The target is the YabP/YqfC family sporulation protein from Eubacteriales: MTQVHFYDQTCVHVDGYRQIVSFDTTQVLLRCKKNMLVIEGNALRIASFDEAEITVRGDIAAVRWKVEEAEKHA

The starting antibody Fv, with heavy (H:) and light (L:) chains each numbered sequentially: VH: EVQLVESGGGLMRPGGSLKLSCAASGFTFSKYAMSWVRQTPEKRLEWVAYIINMGDIAYYADTEKGRFTISRDNAKNTLYLQLSSLKIEDTAMYYCVRVLFEFEFNLYWGQGTSVTVSS VL: DIKMTQSPSSMYASLGERVTFTCKASQDVDDEVSWFQQRPGKSPKTLIYRASNLADGVPSRFSGSGSGQDYSLTISSLEYEDMGVYFCLQYDLFPFTFGGGTKLELK

Backbone model:
């Protein structure tokens, strides 16, 4: 089970992720069970991580599940 | 068009070292995780290593136990695999692979570079 | 490591036949399974991801199914261009591991 905790607007802690897929200063992309979790913001950095938990710091704007776009077939 | 072109393979003796390269074009290299996957002469596919887009986190399969190092140079759009302490069992076609975990989990494969290790 | 077992290692089938490939994981991989086609002399190509989703550009005669430890790939009506080796892959837990492949040949 994936859990996401916000600590003010500067820190997000994720428990229950599978792999770090990518990151840069505006986006951290995590593979979770059956879903992708997107952490969006500015000046993002990975403060710590292990096999199951990750802490991201910076100016946190949003955390969302990545969904398949409805217009793909157009 | 996405292109991945491997090079650096060859014929080696056991105990040798070799550095494979993969030149990437047709996409924003620094946005993607990358991998090396090898295919043995028996046609078995084996995942070797995985590296995230920024290059500072890498994952390795057990079979290579510290003998191989994956790295990338995002300024040169190039992925690397350093092979050390080569064994006959390392004989394979080595593929550079772009990894996409999003909704379609898609692997884009290069053409491969051949590594042969024999006495 | 998670072992992926494909049986049989080779199959013969006729054009127009329905063909089904199977893959068994050593533990529940929660639908994180992909299927690949490798034509003779070519690199592998993705057919199916997340057990049942068709990759872009793949003909609709291909479909995937399964859950837990048991997964399958079906070609509803075999065409000449479908000859090659078919691999399953789990990507639930690193190291990601492939099945041994099933070679498909025409009768």
């Amino acid at each position: 089970m994936t859990q996401v905790h916000f600590y003010d607007q500067t820190c997000v802690h994720v428990d229950g992720y599978r792999q770090i897929v990518s990151f840069d200063t505006t986006q951290v992309l995590l593979r979770c069970k059956k879903n992708m979790l997107v952490i969006e913001g500015n000046a993002l950095r990975i403060a710590s991580f292990d096999e199951a938990e990750i802490t991201v710091r910076g100016d946190i704007a949003a955390v969302r599940w990545k969904v398949e776009e409805a217009e793909k077939h157009a | 068009e996405v292109q991945l072109v491997e090079s650096g393979g060859g014929l080696m003796r056991p105990g040798g070292s070799l550095k494979l390269s993969c030149a990437a074009s047709g996409f924003t290299f620094s946005k993607y995780a990358m991998s090396w996957v090898r295919q043995t002469p028996e046609k078995r596919l084996e995942w070797v290593a995985y590296i995230i887009n920024m290059g500072d986190i890498a994952y390795y399969a057990d079979t290579e136990k510290g003998r191989f190092t994956i790295s990338r140079d995002n300024a040169k759009n190039t992925l690397y695999l350093q092979l050390s302490s080569l064994k006959i069992e390392d004989t394979a076609m080595y593929y550079c692979v772009r990894v996409l975990f999003e909704f379609e989990f898609n692997l884009y494969w290069g053409q491969g570079t051949s590594v042969t290790v024999s006495s | 490591d998670i072992k992926m077992t494909q049986s049989p290692s080779s199959m013969y089938a006729s054009l127009g036949e329905r063909v089904t490939f199977t893959c068994k994981a050593s533990q529940d991989v929660d639908d994180e399974v992909s299927w690949f086609q490798q034509r003779p002399g070519k690199s592998p190509k993705t057919l199916i991801y997340r057990a049942s989703n068709l990759a872009d550009g793949v003909p609709s005669r291909f479909s995937g199914s399964g859950s837990g430890q048991d997964y399958s790939l079906t070609i509803s009506s075999l065409e000449y261009e479908d000859m090659g080796v078919y691999f399953c892959l789990q990507y639930d837990l690193f190291p990601f591991t492939f099945g041994g492949g099933t070679k498909l040949e025409l009768k």

All structures, and all verdicts on whether a swap helps, harms or preserves binding, are computed rather than measured.

The first variant puts tryptophan in place of H:Tyr59, tyrosine in place of L:Arg50 and isoleucine in place of L:Phe94, and is predicted to be neutral. In CDR-H2, the tryptophan trades glancing contacts with target Gln19 and Ile20 for packing against Glu51. The CDR-L3 isoleucine settles against target Gln19, while the CDR-L2 tyrosine only grazes Lys34. The new packing brings no net gain, and the starting design remains the incumbent.

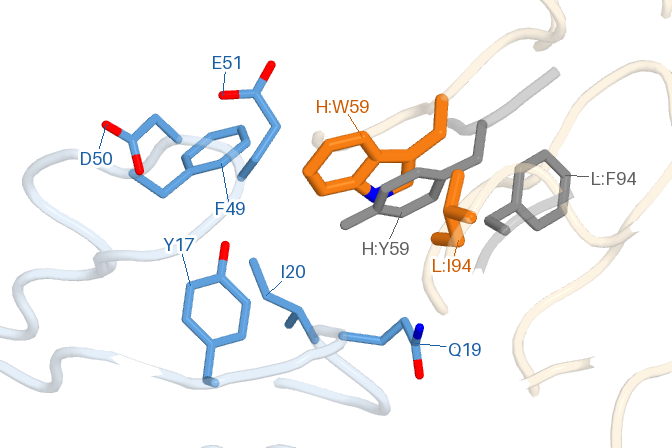
Tryptophan in place of H:Tyr59 and isoleucine in place of L:Phe94 near target Gln19, Ile20 and Glu51, with old side chains gray, new ones orange and target residues blue. In every panel, a dashed line is a polar contact in that particular model; the description keeps to bonds found in a majority of the models.

Serine in place of H:Ala33, alanine in place of H:Asp56 and tyrosine in place of L:Phe96 are together predicted to be neutral. The new hydroxyls, in CDR-H1 and CDR-L3, hydrogen-bond to the target's Val21 backbone and Gln19, respectively. However, H:Ala56 gives up a faint contact with target Phe23, and L:Glu32 loses its salt bridge to target Arg31. The gains and losses may cancel.

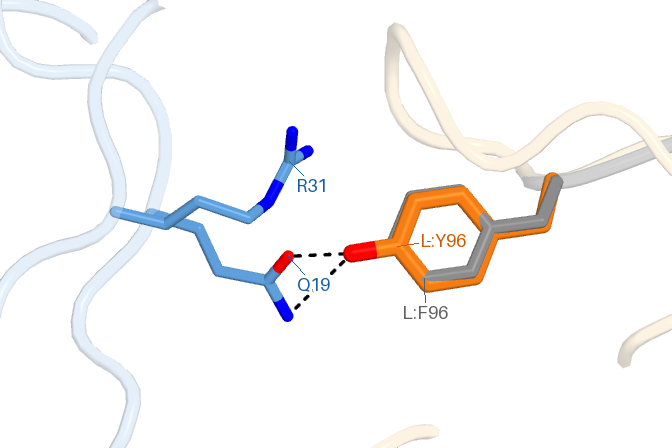
Tyrosine in place of L:Phe96, beside target Gln19 and Arg31.

Aspartate in place of H:Asn53, valine in place of H:Ile57 and glutamine in place of L:Tyr49 leave the design about level by the score. The aspartate hydrogen-bonds to target Ser22, whereas asparagine bonded to the Phe23 backbone. Valine, though smaller, still covers target Ile20 and Phe49, and the light-chain framework position has no lasting contact either way.

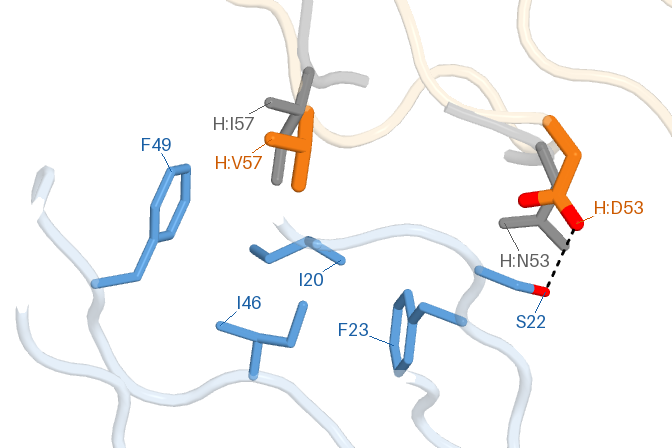
Valine in place of H:Ile57 and aspartate in place of H:Asn53, with target Ile20, Ser22, Phe23 and Phe49.

A variant with isoleucine in place of H:Glu102, tryptophan in place of H:Phe103 and methionine in place of L:Asp31 is predicted to be deleterious. In the incumbent's CDR-H3, the glutamate pairs with target Lys66 and the phenylalanine lies against Glu68 and Lys72; L:Asp31 has no steady partner. The variant cannot be placed reliably on the target. Removing the charge pair is a plausible cost, but no single swap can be blamed.

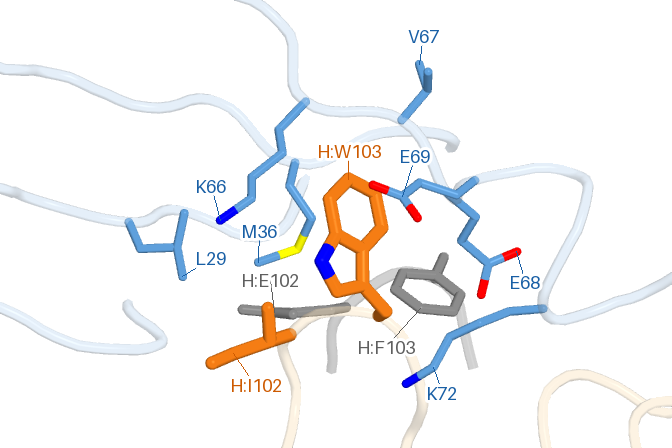
Tryptophan in place of H:Phe103 and isoleucine in place of H:Glu102, with target Met36, Lys66, Glu68 and Lys72.

Leucine in place of H:Phe101 is predicted to be beneficial, and this variant becomes the incumbent. The CDR-H3 ring rested on target Val21 and Arg31, and of these leucine keeps only Arg31. Meanwhile, H:Glu102 and H:Phe103 now reach target Met36, and L:Asp92 gains a backbone hydrogen bond to target Gln19. The smaller side chain may let its neighbours seat more closely.

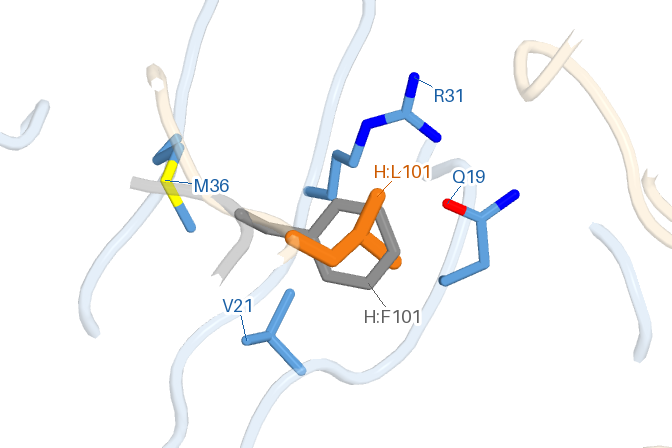
Leucine in place of H:Phe101, among target Gln19, Val21, Arg31 and Met36.

With leucine in place of H:Met54, the predicted effect is neutral, so methionine stays. This CDR-H2 position goes from brushing target Phe23 to packing against it, but extra hydrophobic contact here seems to be worth little.

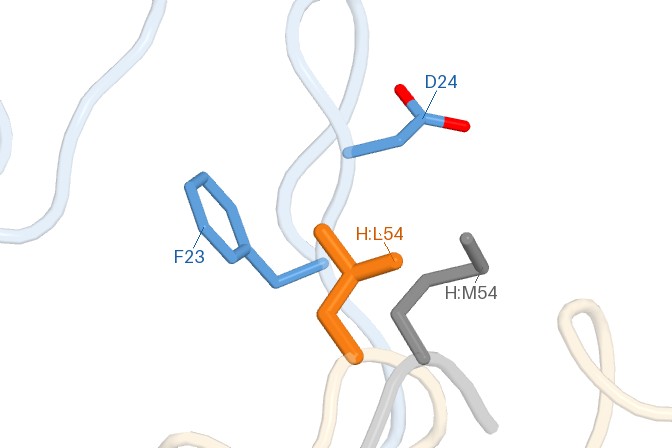
Leucine in place of H:Met54, near target Phe23 and Asp24.

Lysine in place of H:Phe103 is inferior by the score. The incumbent's ring now spans target Met36, Lys66, Val67 and Glu68, whereas lysine lies only against Glu68, with no salt bridge despite their opposite charges. L:Asp30 also loses its bridge to target Lys34. A slender, charged chain probably cannot cover this patch as a ring does.

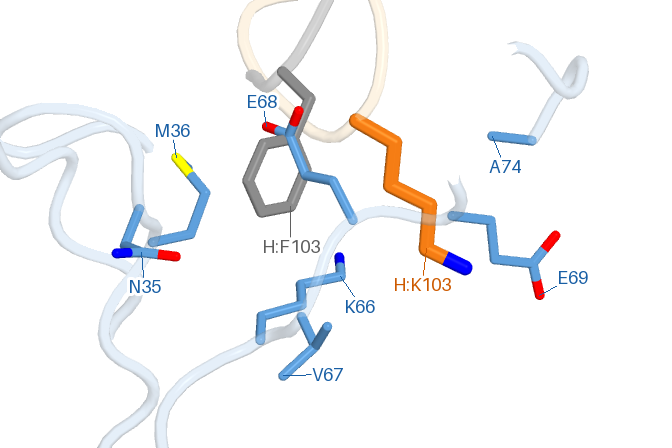
Lysine in place of H:Phe103, with target Met36, Lys66, Val67 and Glu68.

Proline in place of H:Phe103 is predicted to be deleterious. None of the ring's packing persists, and the salt bridge from L:Arg50 to target Glu68 disappears. Proline is likely too short, and may also distort the loop.

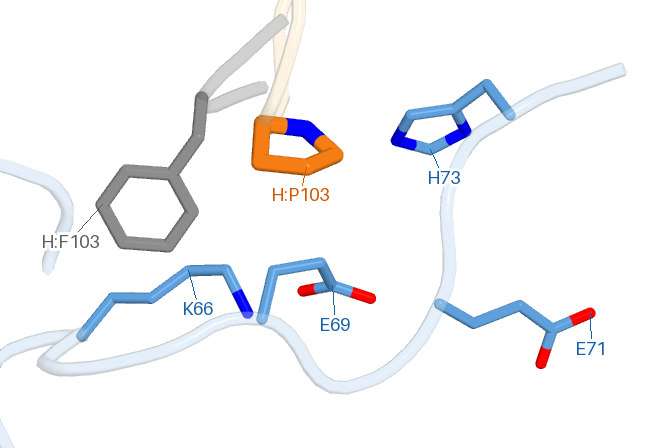
Proline in place of H:Phe103, with the old binder overlaid on the new pose near target Lys66, Glu69, Glu71 and His73.

Combining proline in place of H:Glu104, glutamine in place of L:Glu32 and tyrosine in place of L:Phe96 gives a variant inferior by the score. Neither residue at H:104 engages the target steadily. The uncharged glutamine reduces the CDR-L1 salt bridge with target Arg31 to a faint touch. Although the tyrosine hydrogen-bonds to target Gln19 and Arg31, and L:Asp92 adds a backbone bond to target Arg18, CDR-H3 loses packing contacts with Arg31, Met36 and Lys66. The new bonds apparently cannot repay these losses.

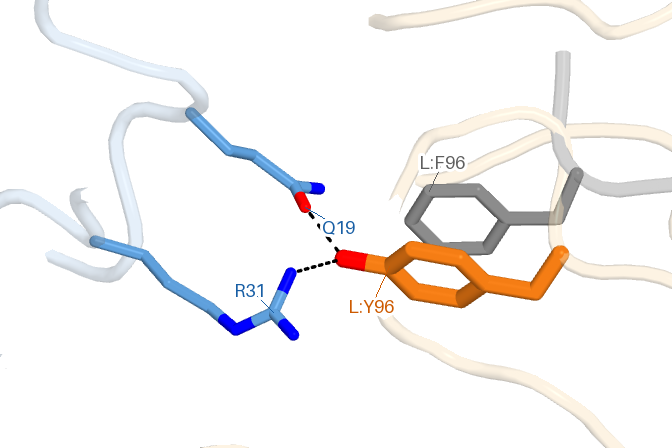
Tyrosine in place of L:Phe96, shown with target Gln19 and Arg31.

Glutamine in place of H:Phe103 is predicted to be deleterious. No dependable pose emerges, so the new contacts are unknown. As with lysine and proline, losing the ring's broad packing is a likely cause.

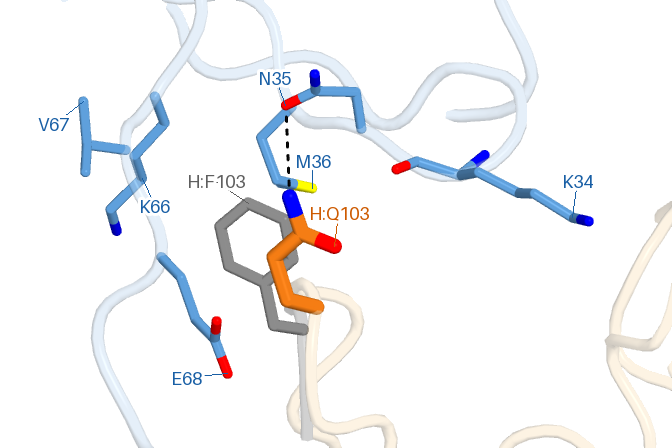
Glutamine in place of H:Phe103, near target Met36, Lys66, Val67 and Glu68.

The variant with proline in place of H:Leu101 is inferior by the score. Leucine leans on target Arg31, but the variant's placement is too uncertain for comparison. Since leucine outperformed phenylalanine, the trouble may be proline's constrained backbone, or too great a loss of size.

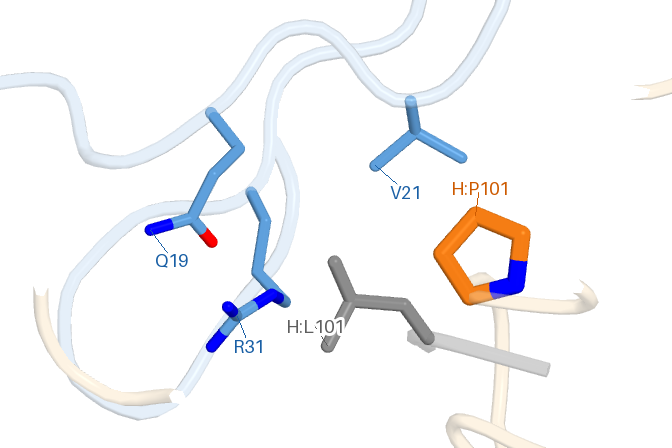
Proline in place of H:Leu101, with target Gln19, Val21 and Arg31.

Serine in place of H:Met54 is superior by the score and joins H:Leu101 in the incumbent. Both old and new side chains only skim target Phe23, so the contacts do not explain the gain. Together with the neutral leucine swap, it suggests that hydrophobic bulk is unnecessary here.

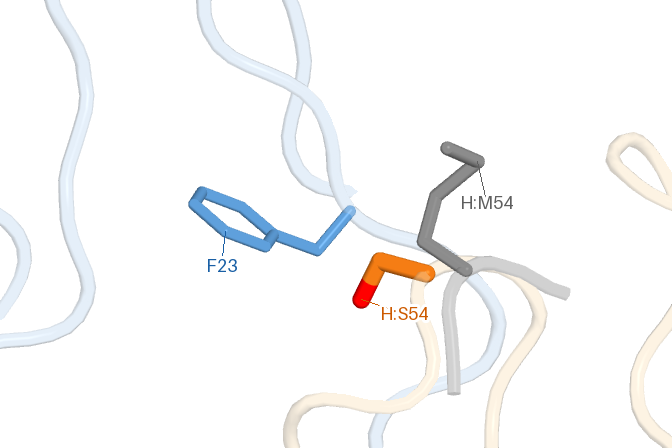
Serine in place of H:Met54, beside target Phe23.

Arginine in place of H:Tyr50 is predicted to be strongly deleterious. In the incumbent this CDR-H2 tyrosine only grazes target Ile20 and Val21; arginine grazes Gln19 and Val21, and the binder shifts. H:Ile52 and H:Glu102 gain packing with target Val21, as does H:Tyr59 with target Gln19. But H:Leu101 loses target Arg31, and H:Glu102 loses both target Leu29 and its salt bridge to Lys66. Unseating CDR-H3 probably outweighs the new contacts.

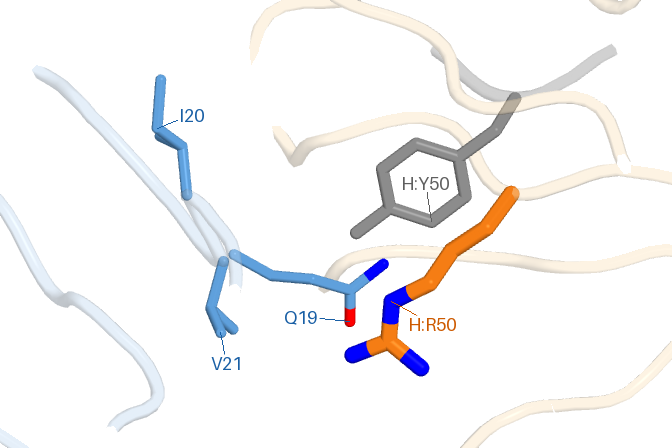
Arginine in place of H:Tyr50, with target Gln19, Ile20 and Val21.

Serine in place of H:Ala33, arginine in place of H:Tyr50 and tyrosine in place of L:Phe96 are jointly inferior by the score. Serine and arginine hydrogen-bond to the target backbone at Val21 and Ile20, and tyrosine bonds to Gln19. The light chain also gains a salt bridge to target Lys33 and a backbone bond to Arg18. Yet H:Leu101 again loses its packing against target Arg31, which may matter more than the added polar contacts.

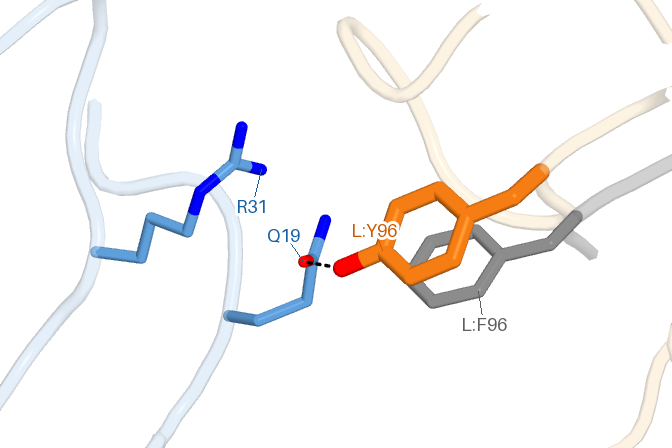
Tyrosine in place of L:Phe96, alongside target Gln19 and Arg31.

Serine in place of H:Ala33, arginine in place of H:Tyr50 and alanine in place of H:Ile57 are together predicted to be beneficial, and all are kept. Serine merely brushes target Val21, as alanine did. Arginine hydrogen-bonds to the target's Ile20 backbone, this time with H:Leu101 still against target Arg31. H:Ala57 retains target Phe49 while giving up Ile20 and Ile46. Trimming the isoleucine may make room for arginine, which would fit its poorer showing in both variants that kept H:Ile57, but the alanine is never tested alone.

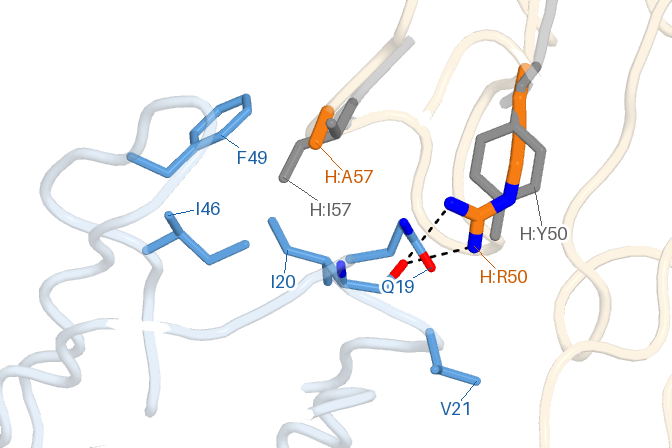
Alanine in place of H:Ile57 and arginine in place of H:Tyr50, with target Ile20, Ile46 and Phe49.

The best design carries H:Ser33, H:Arg50, H:Ser54, H:Ala57 and H:Leu101, with the light chain unchanged. It is far superior to the start by the score, and its interface is modelled with confidence: VH: EVQLVESGGGLMRPGGSLKLSCAASGFTFSKYSMSWVRQTPEKRLEWVARIINSGDAAYYADTEKGRFTISRDNAKNTLYLQLSSLKIEDTAMYYCVRVLLEFEFNLYWGQGTSVTVSS VL: DIKMTQSPSSMYASLGERVTFTCKASQDVDDEVSWFQQRPGKSPKTLIYRASNLADGVPSRFSGSGSGQDYSLTISSLEYEDMGVYFCLQYDLFPFTFGGGTKLELK

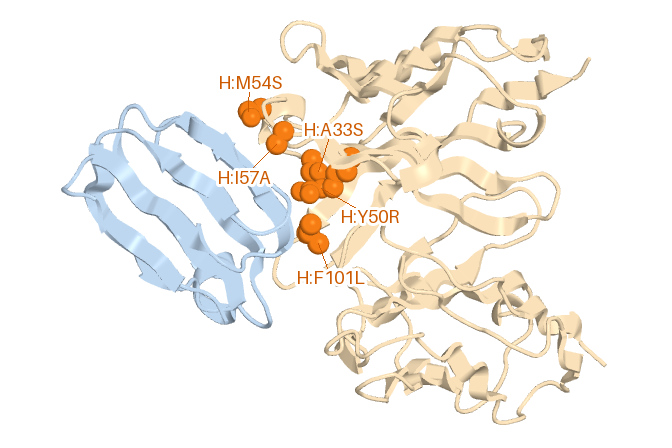
The whole final complex, with the target pale blue, the binder pale orange and side chains that differ from the start as orange spheres.

Against this target, the predictions favor a closely seated CDR-H3: a medium-sized aliphatic residue, H:Leu101, against target Gln19 and Arg31; an acid, H:Glu102, paired with target Lys66; and an aromatic ring, H:Phe103, across target Met36 and Lys66 to Glu68. The light chain supplies complementary charges, with L:Asp30, L:Glu32, L:Asp92 and L:Arg50 meeting target Lys34, Arg31, Arg18 and Glu68, respectively.

Along the target strand from Ile20 to Phe23, the favored CDR-H2 hydrogen-bonds to the backbone through H:Arg50, H:Asn53 and H:Tyr59, packs through H:Ile52, and stays small at H:54 and H:57. Arginine at H:50 is favored only in company with H:Ser33 and H:Ala57. The predictions discourage proline at H:101, replacing H:Phe103 with lysine, glutamine or proline, and adding hydrogen bonds at the expense of the packing and salt bridge around target Arg31.